# Reading a minibinder's interface with 8-oxo-dGTP diphosphatase

The target, a Bacteroidota 8-oxo-dGTP diphosphatase or possibly one domain of it: MIKVTCAVIIKNGLILAVQRNATQSNPLKWEFPGGKIENGESETDCLLREIQEELEIKVKLDQRLTPVQCNYERNPIELIPYLVTHLSGAIQLQEHIDFKWLLPEELESMDWADADLPVVQEVLNLTSENLIERRV

The starting minibinder, 71 residues long: SQAAKDAAVDAALSAAIKILRDLYKANKGKLPEAVLRKIMESQQGLVELQKRLRKEKREREKREGGRRRQR

Predicted starting complex, target first:
């Protein structure tokens, strides 16, 4: 079982989505940024490392969300999402082709990778219960 | 030094990756699809190389940290 973290990054009530490269598996699909946990690396160290490497921003960890069991390229994976708050820095993409800051009501309109869909649903539930603060 | 060499390689890869992504985006719809695909395949290859080198650097630093504690 490969373990992967991903970050649901919140900035002023908006949620970050990033777009996969045209030549990767799940080409051009949208996802939450993240990556594989390395040997001897904690979930949270992995998350912060991947965010720095992929986006060059600083974030605060808020809440571990519900892990998702899924298949990636026919291999079983566990996707471990975290809710995080943007602290500083402008998005500087490295690997991903594009990004968008989405309103909660825009989340379902995106062409998400299959593994990310349960995470999208959990985020929507949090916004409907006022568990994700929205500021002007 | 090894740290200086590691940093220089990483910076060069980051610059090349960004140039290729920007080249793809600027020329999408203007160049033949075969050319655009090659540009993005090259960009992805450099991303994978950079990930591998960063992982190797982290592994070296763990070994060096262990060595220092034994002194």
């Amino acid at each position: 079982m490969i373990k992967v973290t991903c970050a649901v990054i919140i900035k002023n009530g908006l949620i970050l989505a990033v777009q996969r490269n045209a030549t990767q598996s799940n080409p051009l699909k949208w996802e939450f940024p993240g990556g594989k946990i390395e040997n001897g690396e904690s979930e949270t160290d992995c998350l912060l490392r991947e965010i720095q490497e992929e986006l060059e921003i600083k974030v605060k960890l808020d809440q571990r969300l519900t892990p998702v069991q899924c298949n990636y390229e026919r291999n079983p994976i566990e996707l471990i999402p975290y809710l995080v708050t943007h602290l500083s820095g402008a998005i500087q993409l490295q690997e991903h082709i594009d990004f968008k800051w989405l309103l909660p009501e825009e989340l379902e309109s995106m062409d998400w990778a299959d593994a990310d869909l349960p995470v999208v649903q959990e985020v929507l539930n949090l916004t409907s219960e006022n568990l994700i603060e929205r500021r002007v | 030094s090894q740290a200086a060499k590691d940093a220089a390689v990483d910076a060069a890869l980051s610059a090349a990756i960004k140039i290729l992504r920007d080249l793809y985006k600027a020329n999408k719809g203007k160049l033949p699809e075969a050319v655009l695909r090659k540009i993005m395949e090259s960009q992805q290859g450099l991303v994978e190389l950079q990930k591998r080198l960063r992982k190797e650097k982290r592994e070296r630093e763990k070994r060096e940290g262990g060595r220092r504690r034994q002194r």

The site has three neighborhoods. The target's L93–D98 stretch runs from a loop into a strand, offering backbone hydrogen bonds and the nonpolar side chains of L93 and I97. Its N21–Q24 loop is mostly polar, while its E38, R49 and E53 form a charged patch, with N39 alongside. The binder's first helix meets the L93–D98 stretch, and its second helix reaches all three neighborhoods.

Every structure and binding outcome here is a computed prediction, not a measurement. Each round mutates the incumbent, the best design so far, and is judged against it. Mutations always refer to binder residues.

## Along the target's L93–I97 stretch

Q: Round 1 makes K25N+Q50R, one mutation in each helix. What happens?

A: The variant is a better predicted binder and becomes the incumbent. Binder K25 rests against target I97, whereas N25 hydrogen-bonds to that residue's backbone. Binder Q50 only grazes target Q94, but the longer R50 lies against it and hydrogen-bonds to its side chain and backbone. Nearby contacts shift too: binder R21 and Q43 release the backbone of target Q94, Q43 finds that of target E95, and binder Y24 leaves target I97. Either mutation, or both, could supply the gain.

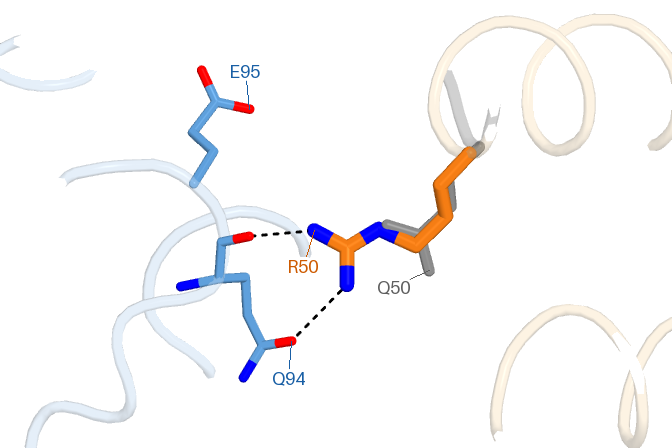
Q50R beside target Q94 and E95, with the old side chain in gray, the new one in orange and target residues in blue. These views use one predicted model apiece and draw its polar contacts as dashes; the description keeps to bonds found in a majority of the models.

Q: What does R21Q, in the first helix, do in round 2?

A: Predicted binding is weaker, so R21 stays. The arginine hydrogen-bonds to the backbone of target L93 and lies against target L93 and I97. Glutamine trades all this for a backbone bond to target H96, and binder N25 loses its bond to target I97. Arginine's long stem and polar tip probably suit a surface that mixes nonpolar side chains with exposed backbone.

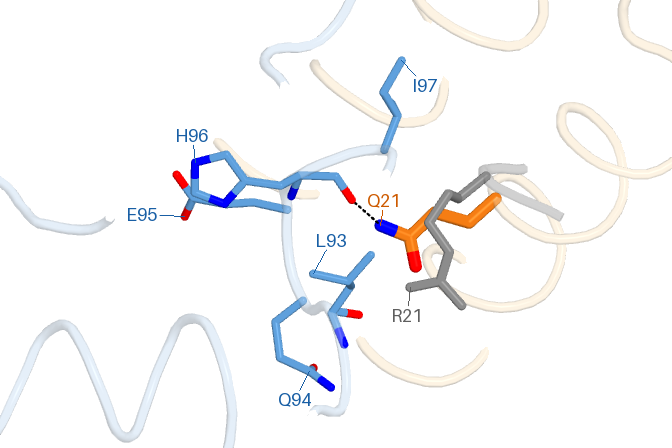
R21Q with target L93, Q94, E95, H96 and I97.

Q: Round 3 turns an amide into an acid with N25D. How does it fare?

A: It is predicted to bind worse, and N25 is kept. Aspartate loses the bond to the backbone of target I97 and finds no lasting partner, while binder Q43 lets go of target E95. Asparagine's side chain can donate a hydrogen bond and charged aspartate's cannot, which may be the difference.

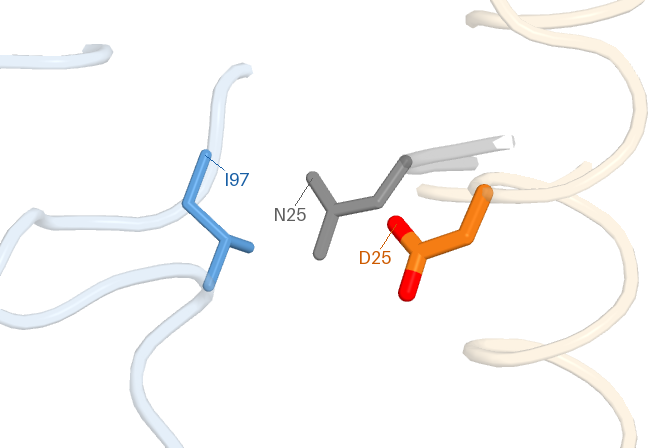
N25D next to target I97.

## Between the target's N39, N21 and Q94

Q: Does K62R, far along the second helix, matter in round 4?

A: Predicted binding is about the same, and the incumbent stands. Lysine hydrogen-bonds to the backbone of target N39, which arginine merely brushes, and binder Y24 regains contact with target I97. The lost bond may be worth little, or the changes may offset each other.

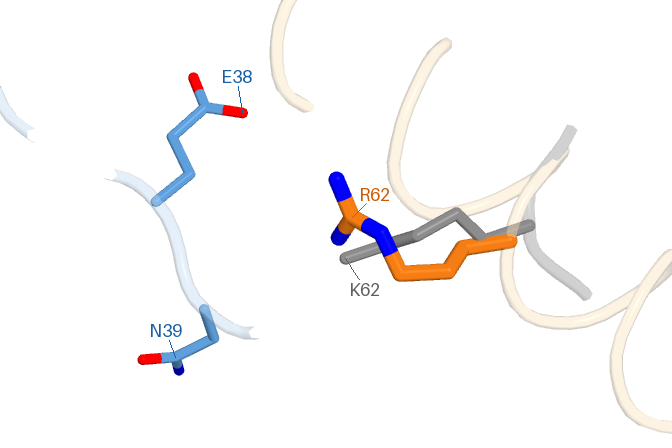
K62R near target E38 and N39.

Q: Round 5 puts an aromatic ring on the second helix with M40F. What follows?

A: The variant is far less likely to bind, by the model, and is dropped. Binder M40 nestles against target N21, A22 and I97, and its backbone hydrogen-bonds to N21. With phenylalanine the binder cannot be placed reliably, so there are no new contacts to read. A rigid ring plausibly fits poorly where methionine can bend.

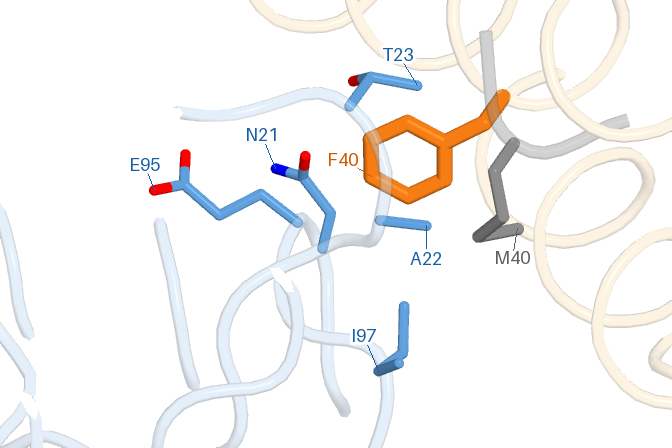
M40F among target N21, A22, T23, E95 and I97.

Q: What comes of replacing two arginines, R21M+R50Y, in round 6?

A: The predicted effect is strongly negative, so both arginines remain. In the incumbent, R21 engages target L93 and I97, and R50 engages target Q94. The variant has no dependable binding arrangement. Losing arginine's hydrogen bonds to the target backbone is a plausible cause, though the mutations cannot be judged separately.

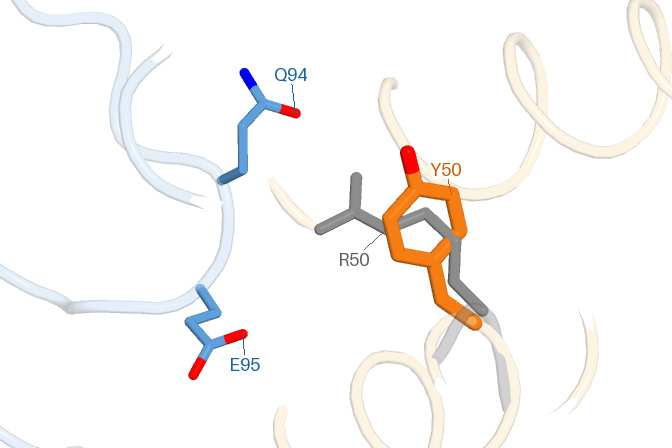
R50Y near target Q94 and E95, with the variant laid onto the earlier design's pose.

## Around the target's N21–Q24 loop

Q: Round 7 tries a small polar side chain, M40S. What is the effect?

A: Predicted binding is essentially unchanged, and M40 stays. Serine gives up methionine's packing but keeps the backbone bond to target N21, adding hydrogen bonds to N21 and to the backbone of target A22 and T23. Binder Y24 also returns to target I97. Polar contacts apparently can stand in for packing here.

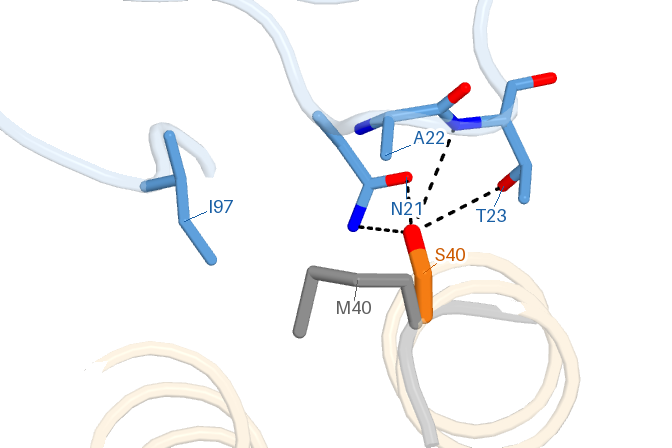
M40S with target N21, A22, T23 and I97.

Q: How does the adjacent pair M40H+E41L do in round 8?

A: It makes a much poorer predicted binder and is discarded. Binder L41 touches target T23 just as E41 does. Binder H40 hydrogen-bonds to target N21 and A22 and packs widely, but the backbone bond from position 40 to N21 disappears, as does binder Q43's bond to N21. As with phenylalanine, a ring may sit awkwardly here, although L41 could share the blame. Plentiful contacts do not guarantee a favorable prediction.

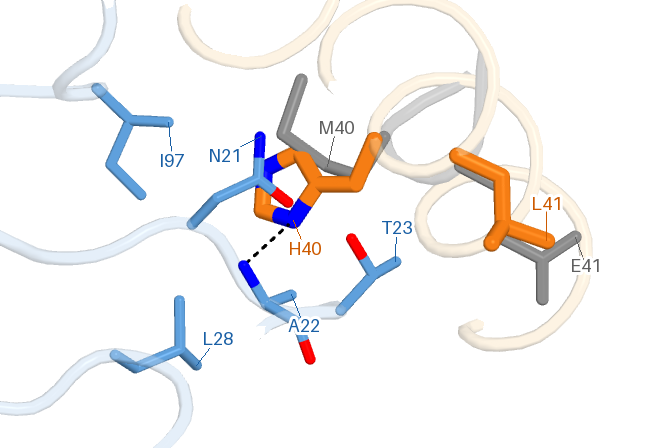
M40H+E41L with target N21, A22, T23, L28 and I97.

Q: Round 9 places histidine one helical turn along, with Q43H. What results?

A: Predicted binding is stronger, and H43 joins the incumbent. Histidine keeps glutamine's hydrogen bond to target N21 while giving up the one to the backbone of target E95. Elsewhere, binder Y24, R37 and Q44 settle against target I97, T23 and N21, respectively. The benefit may come from how the surrounding helices are seated.

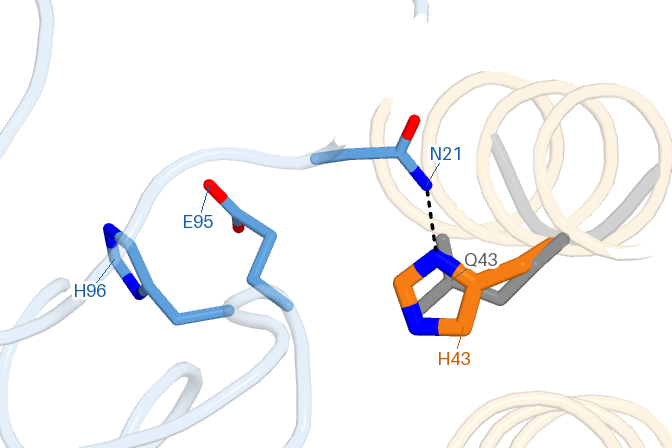
Q43H beside target N21, E95 and H96.

## The target's charged patch and T23

Q: What does E41Q+R58A, along the second helix, bring in round 10?

A: The predicted effect is negative, and neither mutation is kept. Binder Q41 preserves the contact with target T23. Binder R58 forms salt bridges with target E38 and E53, despite lying against the like-charged target R49, and alanine reaches none of them. Binder K51 and K55 also lose packing, against target E95 and E38 respectively. A new salt bridge from binder K28 to target D98 evidently does not compensate.

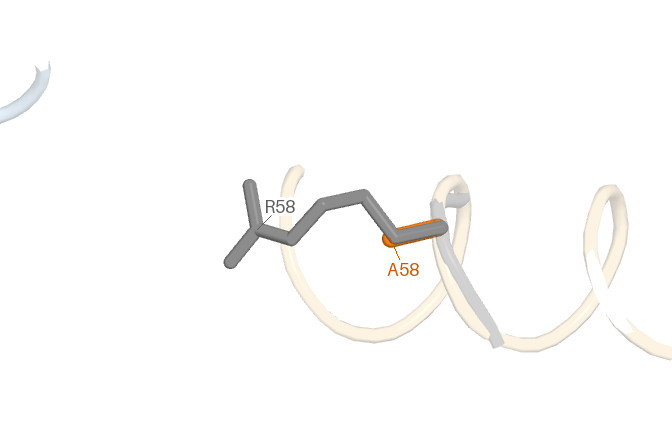
R58A, with the old binder laid onto the new pose and no target residue near enough to draw.

Q: Round 11 makes R58Q alone. How does a neutral polar side chain compare?

A: The variant is less likely to bind, by the model, so R58 stays. Glutamine holds no steady contact with the target, and binder K55 again leaves target E38. This single mutation suggests that arginine's attraction to the acidic residues outweighs any repulsion from target R49.

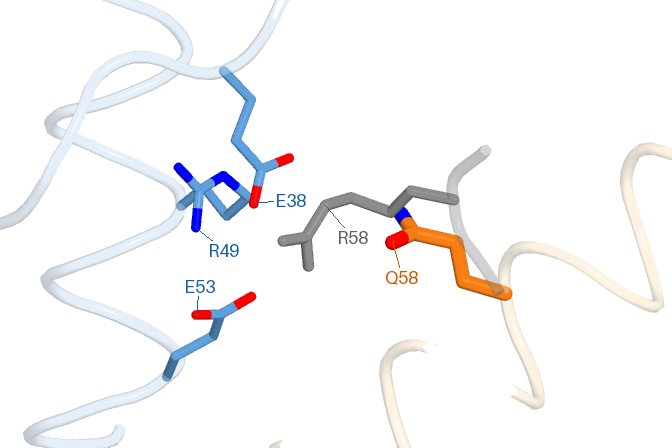
R58Q with target E38, R49 and E53.

Q: And R37Y, early in the second helix, in round 12?

A: The predicted effect is roughly neutral, leaving the incumbent in place. Tyrosine leans on target T23 as arginine does, and binder K28 gains a salt bridge to target D98. This contact with T23 does not seem to require a positive charge.

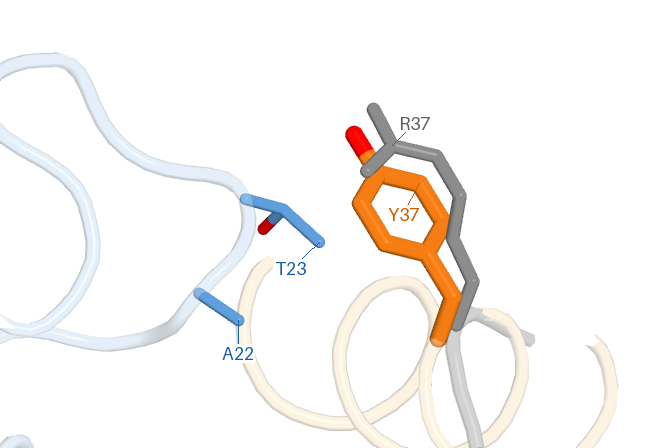
R37Y beside target A22 and T23.

## Across the binder's two helices

Q: Round 13 combines M40K+V47I. Where does that lead?

A: Predicted binding is far weaker, and the pair is set aside. Binder I47 meets target E95 as valine does. Binder K40 keeps only the contact with target A22, losing target N21 and I97, and binder R37 leaves target T23. A charge may be unwelcome in methionine's partly nonpolar niche, but V47I could also contribute.

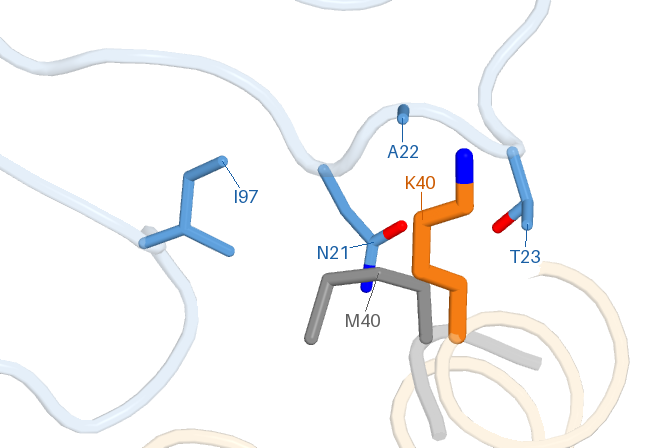
M40K with target N21, A22, T23 and I97.

Q: What happens with R21F+R50E in round 14?

A: This is a far poorer predicted binder, and the incumbent holds. No trustworthy placement on the target emerges. The arginines hydrogen-bond to the backbone of target L93 and Q94, and neither new side chain is a donor. That may explain the result, as may the lost positive charge, but neither position is isolated.

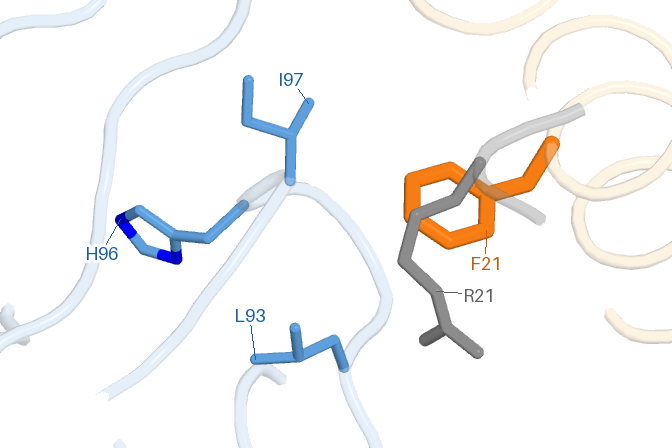
R21F near target L93, H96 and I97.

Q: Round 15 introduces two rings with Q44H+R58Y. How do they fare?

A: The variant is predicted to bind much worse and is not kept. Binder Q44 sits against target N21 and Q24, whereas H44 only skims that loop. Binder Y58 loses the salt bridges to target E38 and E53 and finds no stable replacement. Loosening separate parts of the interface together may account for the size of the drop.

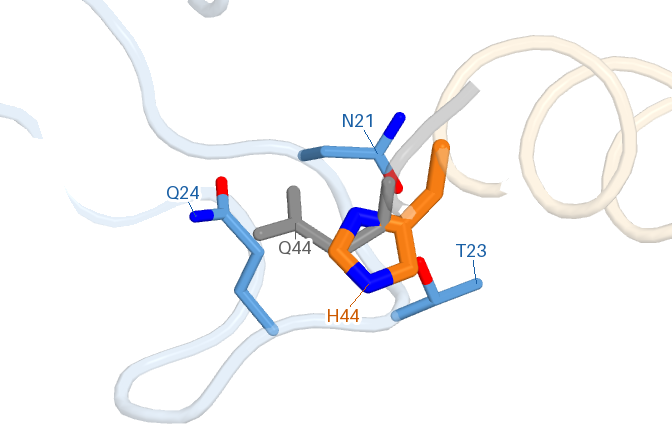
Q44H beside target N21, T23 and Q24.

Q: What does V9T+R50K do in round 16?

A: The predicted effect is positive, and both mutations enter the incumbent. Position 9, in the first helix, has no lasting target contact before or after. Binder K50 keeps a hydrogen bond to target Q94 but gives up arginine's packing and backbone bond there, while binder S14 gains a bond to Q94. These contacts do not clearly explain the gain, and neither mutation can claim it alone.

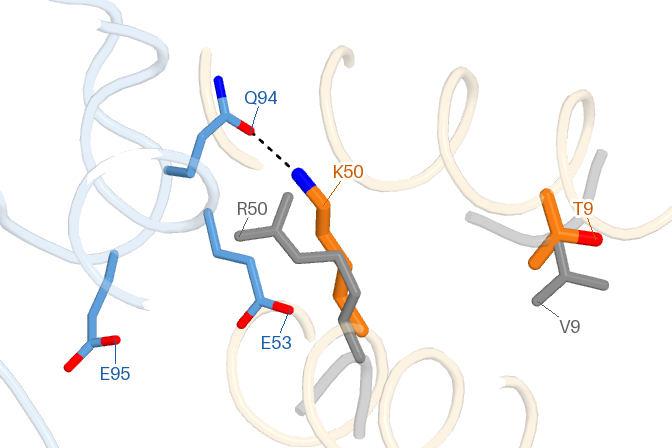
V9T+R50K with target E53, Q94 and E95.

Q: Round 17 changes charge at two positions with M40K+R54E. What is the verdict?

A: By the model, the variant is much less likely to bind, so it is dropped. Binder K40 holds on to target N21 but loses target A22 and I97. Binder R54 rests on target E53, and E54 puts a negative charge against that same acid. Binder K50 also loses its bond to target Q94. Repulsion and lost packing are both plausible causes.

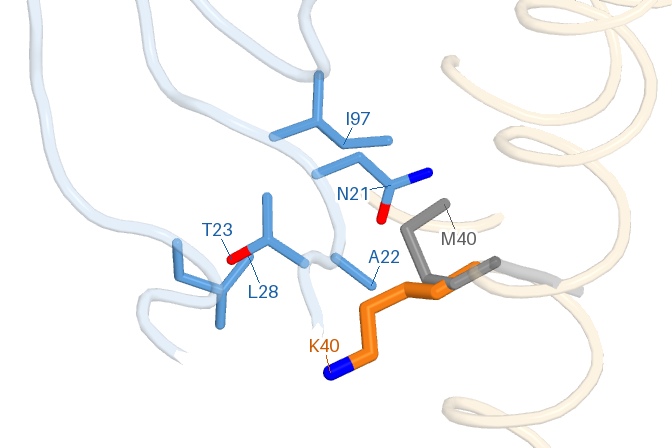
M40K among target N21, A22, T23, L28 and I97.

Q: How does R37E+V47S turn out in round 18?

A: Predicted binding is weaker, and the incumbent is unchanged. Binder E37 hardly reaches target T23, which R37 leans on. Binder S47 swaps valine's packing against target E95 for a hydrogen bond to the backbone of target Q94. Binder Q44 and R54 gain hydrogen bonds too, yet these apparently do not repay the lost packing or the reversed charge.

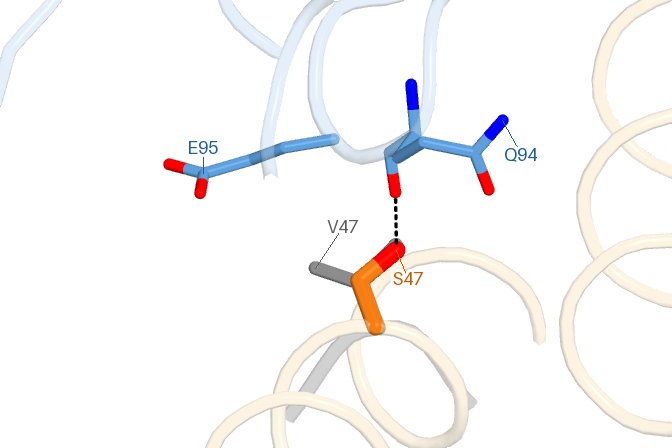
V47S beside target Q94 and E95.

Q: Round 19 puts leucine in a binder loop and in the second helix, with K28L+R58L. What follows?

A: The variant is predicted to bind far worse and is discarded. It has no reliable position on the target. In the incumbent, K28 only grazes target D98, whereas R58 bridges target E38 and E53. Losing R58 is the likelier cause, given the other variants there, though K28L may add to it.

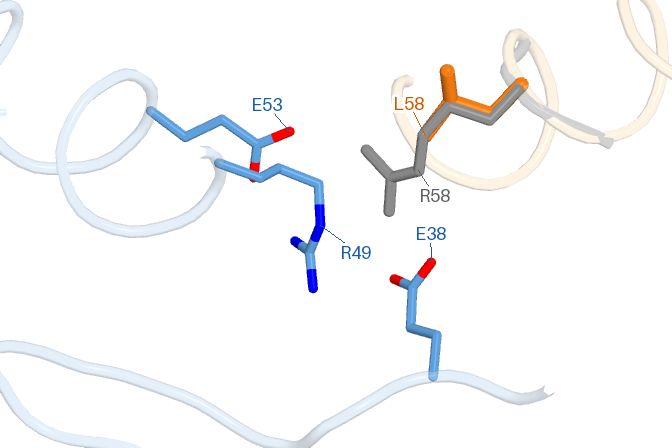
R58L near target E38, R49 and E53, with the variant laid onto the earlier design's pose.

## The whole interface

The best design carries V9T+K25N+Q43H+Q50K relative to the start. It is a far better predicted binder than the starting design, and its interface is modelled with confidence.

Its sequence: SQAAKDAATDAALSAAIKILRDLYNANKGKLPEAVLRKIMESHQGLVELKKRLRKEKREREKREGGRRRQR

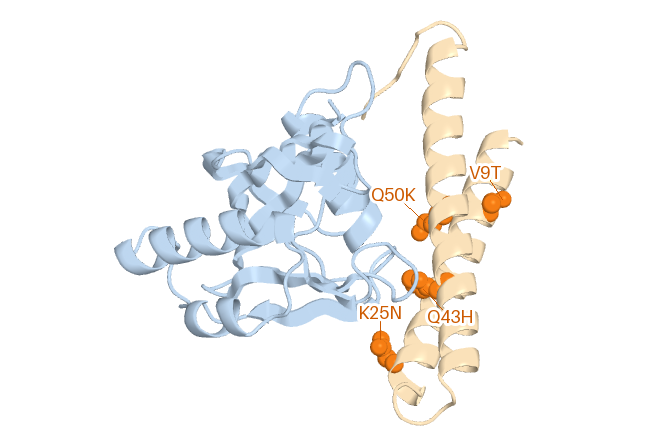
The final complex, with the target in pale blue, the binder in pale orange and side chains that differ from the start as orange spheres.

Along the target's L93–I97 stretch, the predictions favor hydrogen-bond donors supported by packing. On the binder, that means arginine over glutamine at 21, asparagine over aspartate at 25, and lysine or arginine at 50, facing target Q94. Binder Y24 and V47 add packing against target I97 and E95.

At the target's N21–Q24 loop, they favor histidine at binder position 43 and either flexible methionine or small, polar serine at 40. Phenylalanine at 40 is strongly disfavored, and histidine and lysine are suspect there, though each appears only with a second mutation. Binder position 37 tolerates tyrosine, just as the distant position 62 tolerates arginine.

At the charged patch, the predictions favor binder R58 reaching target E38 and E53, since every variant that replaces it is a poorer predicted binder. An acid at binder position 54, beside target E53, is probably best avoided too.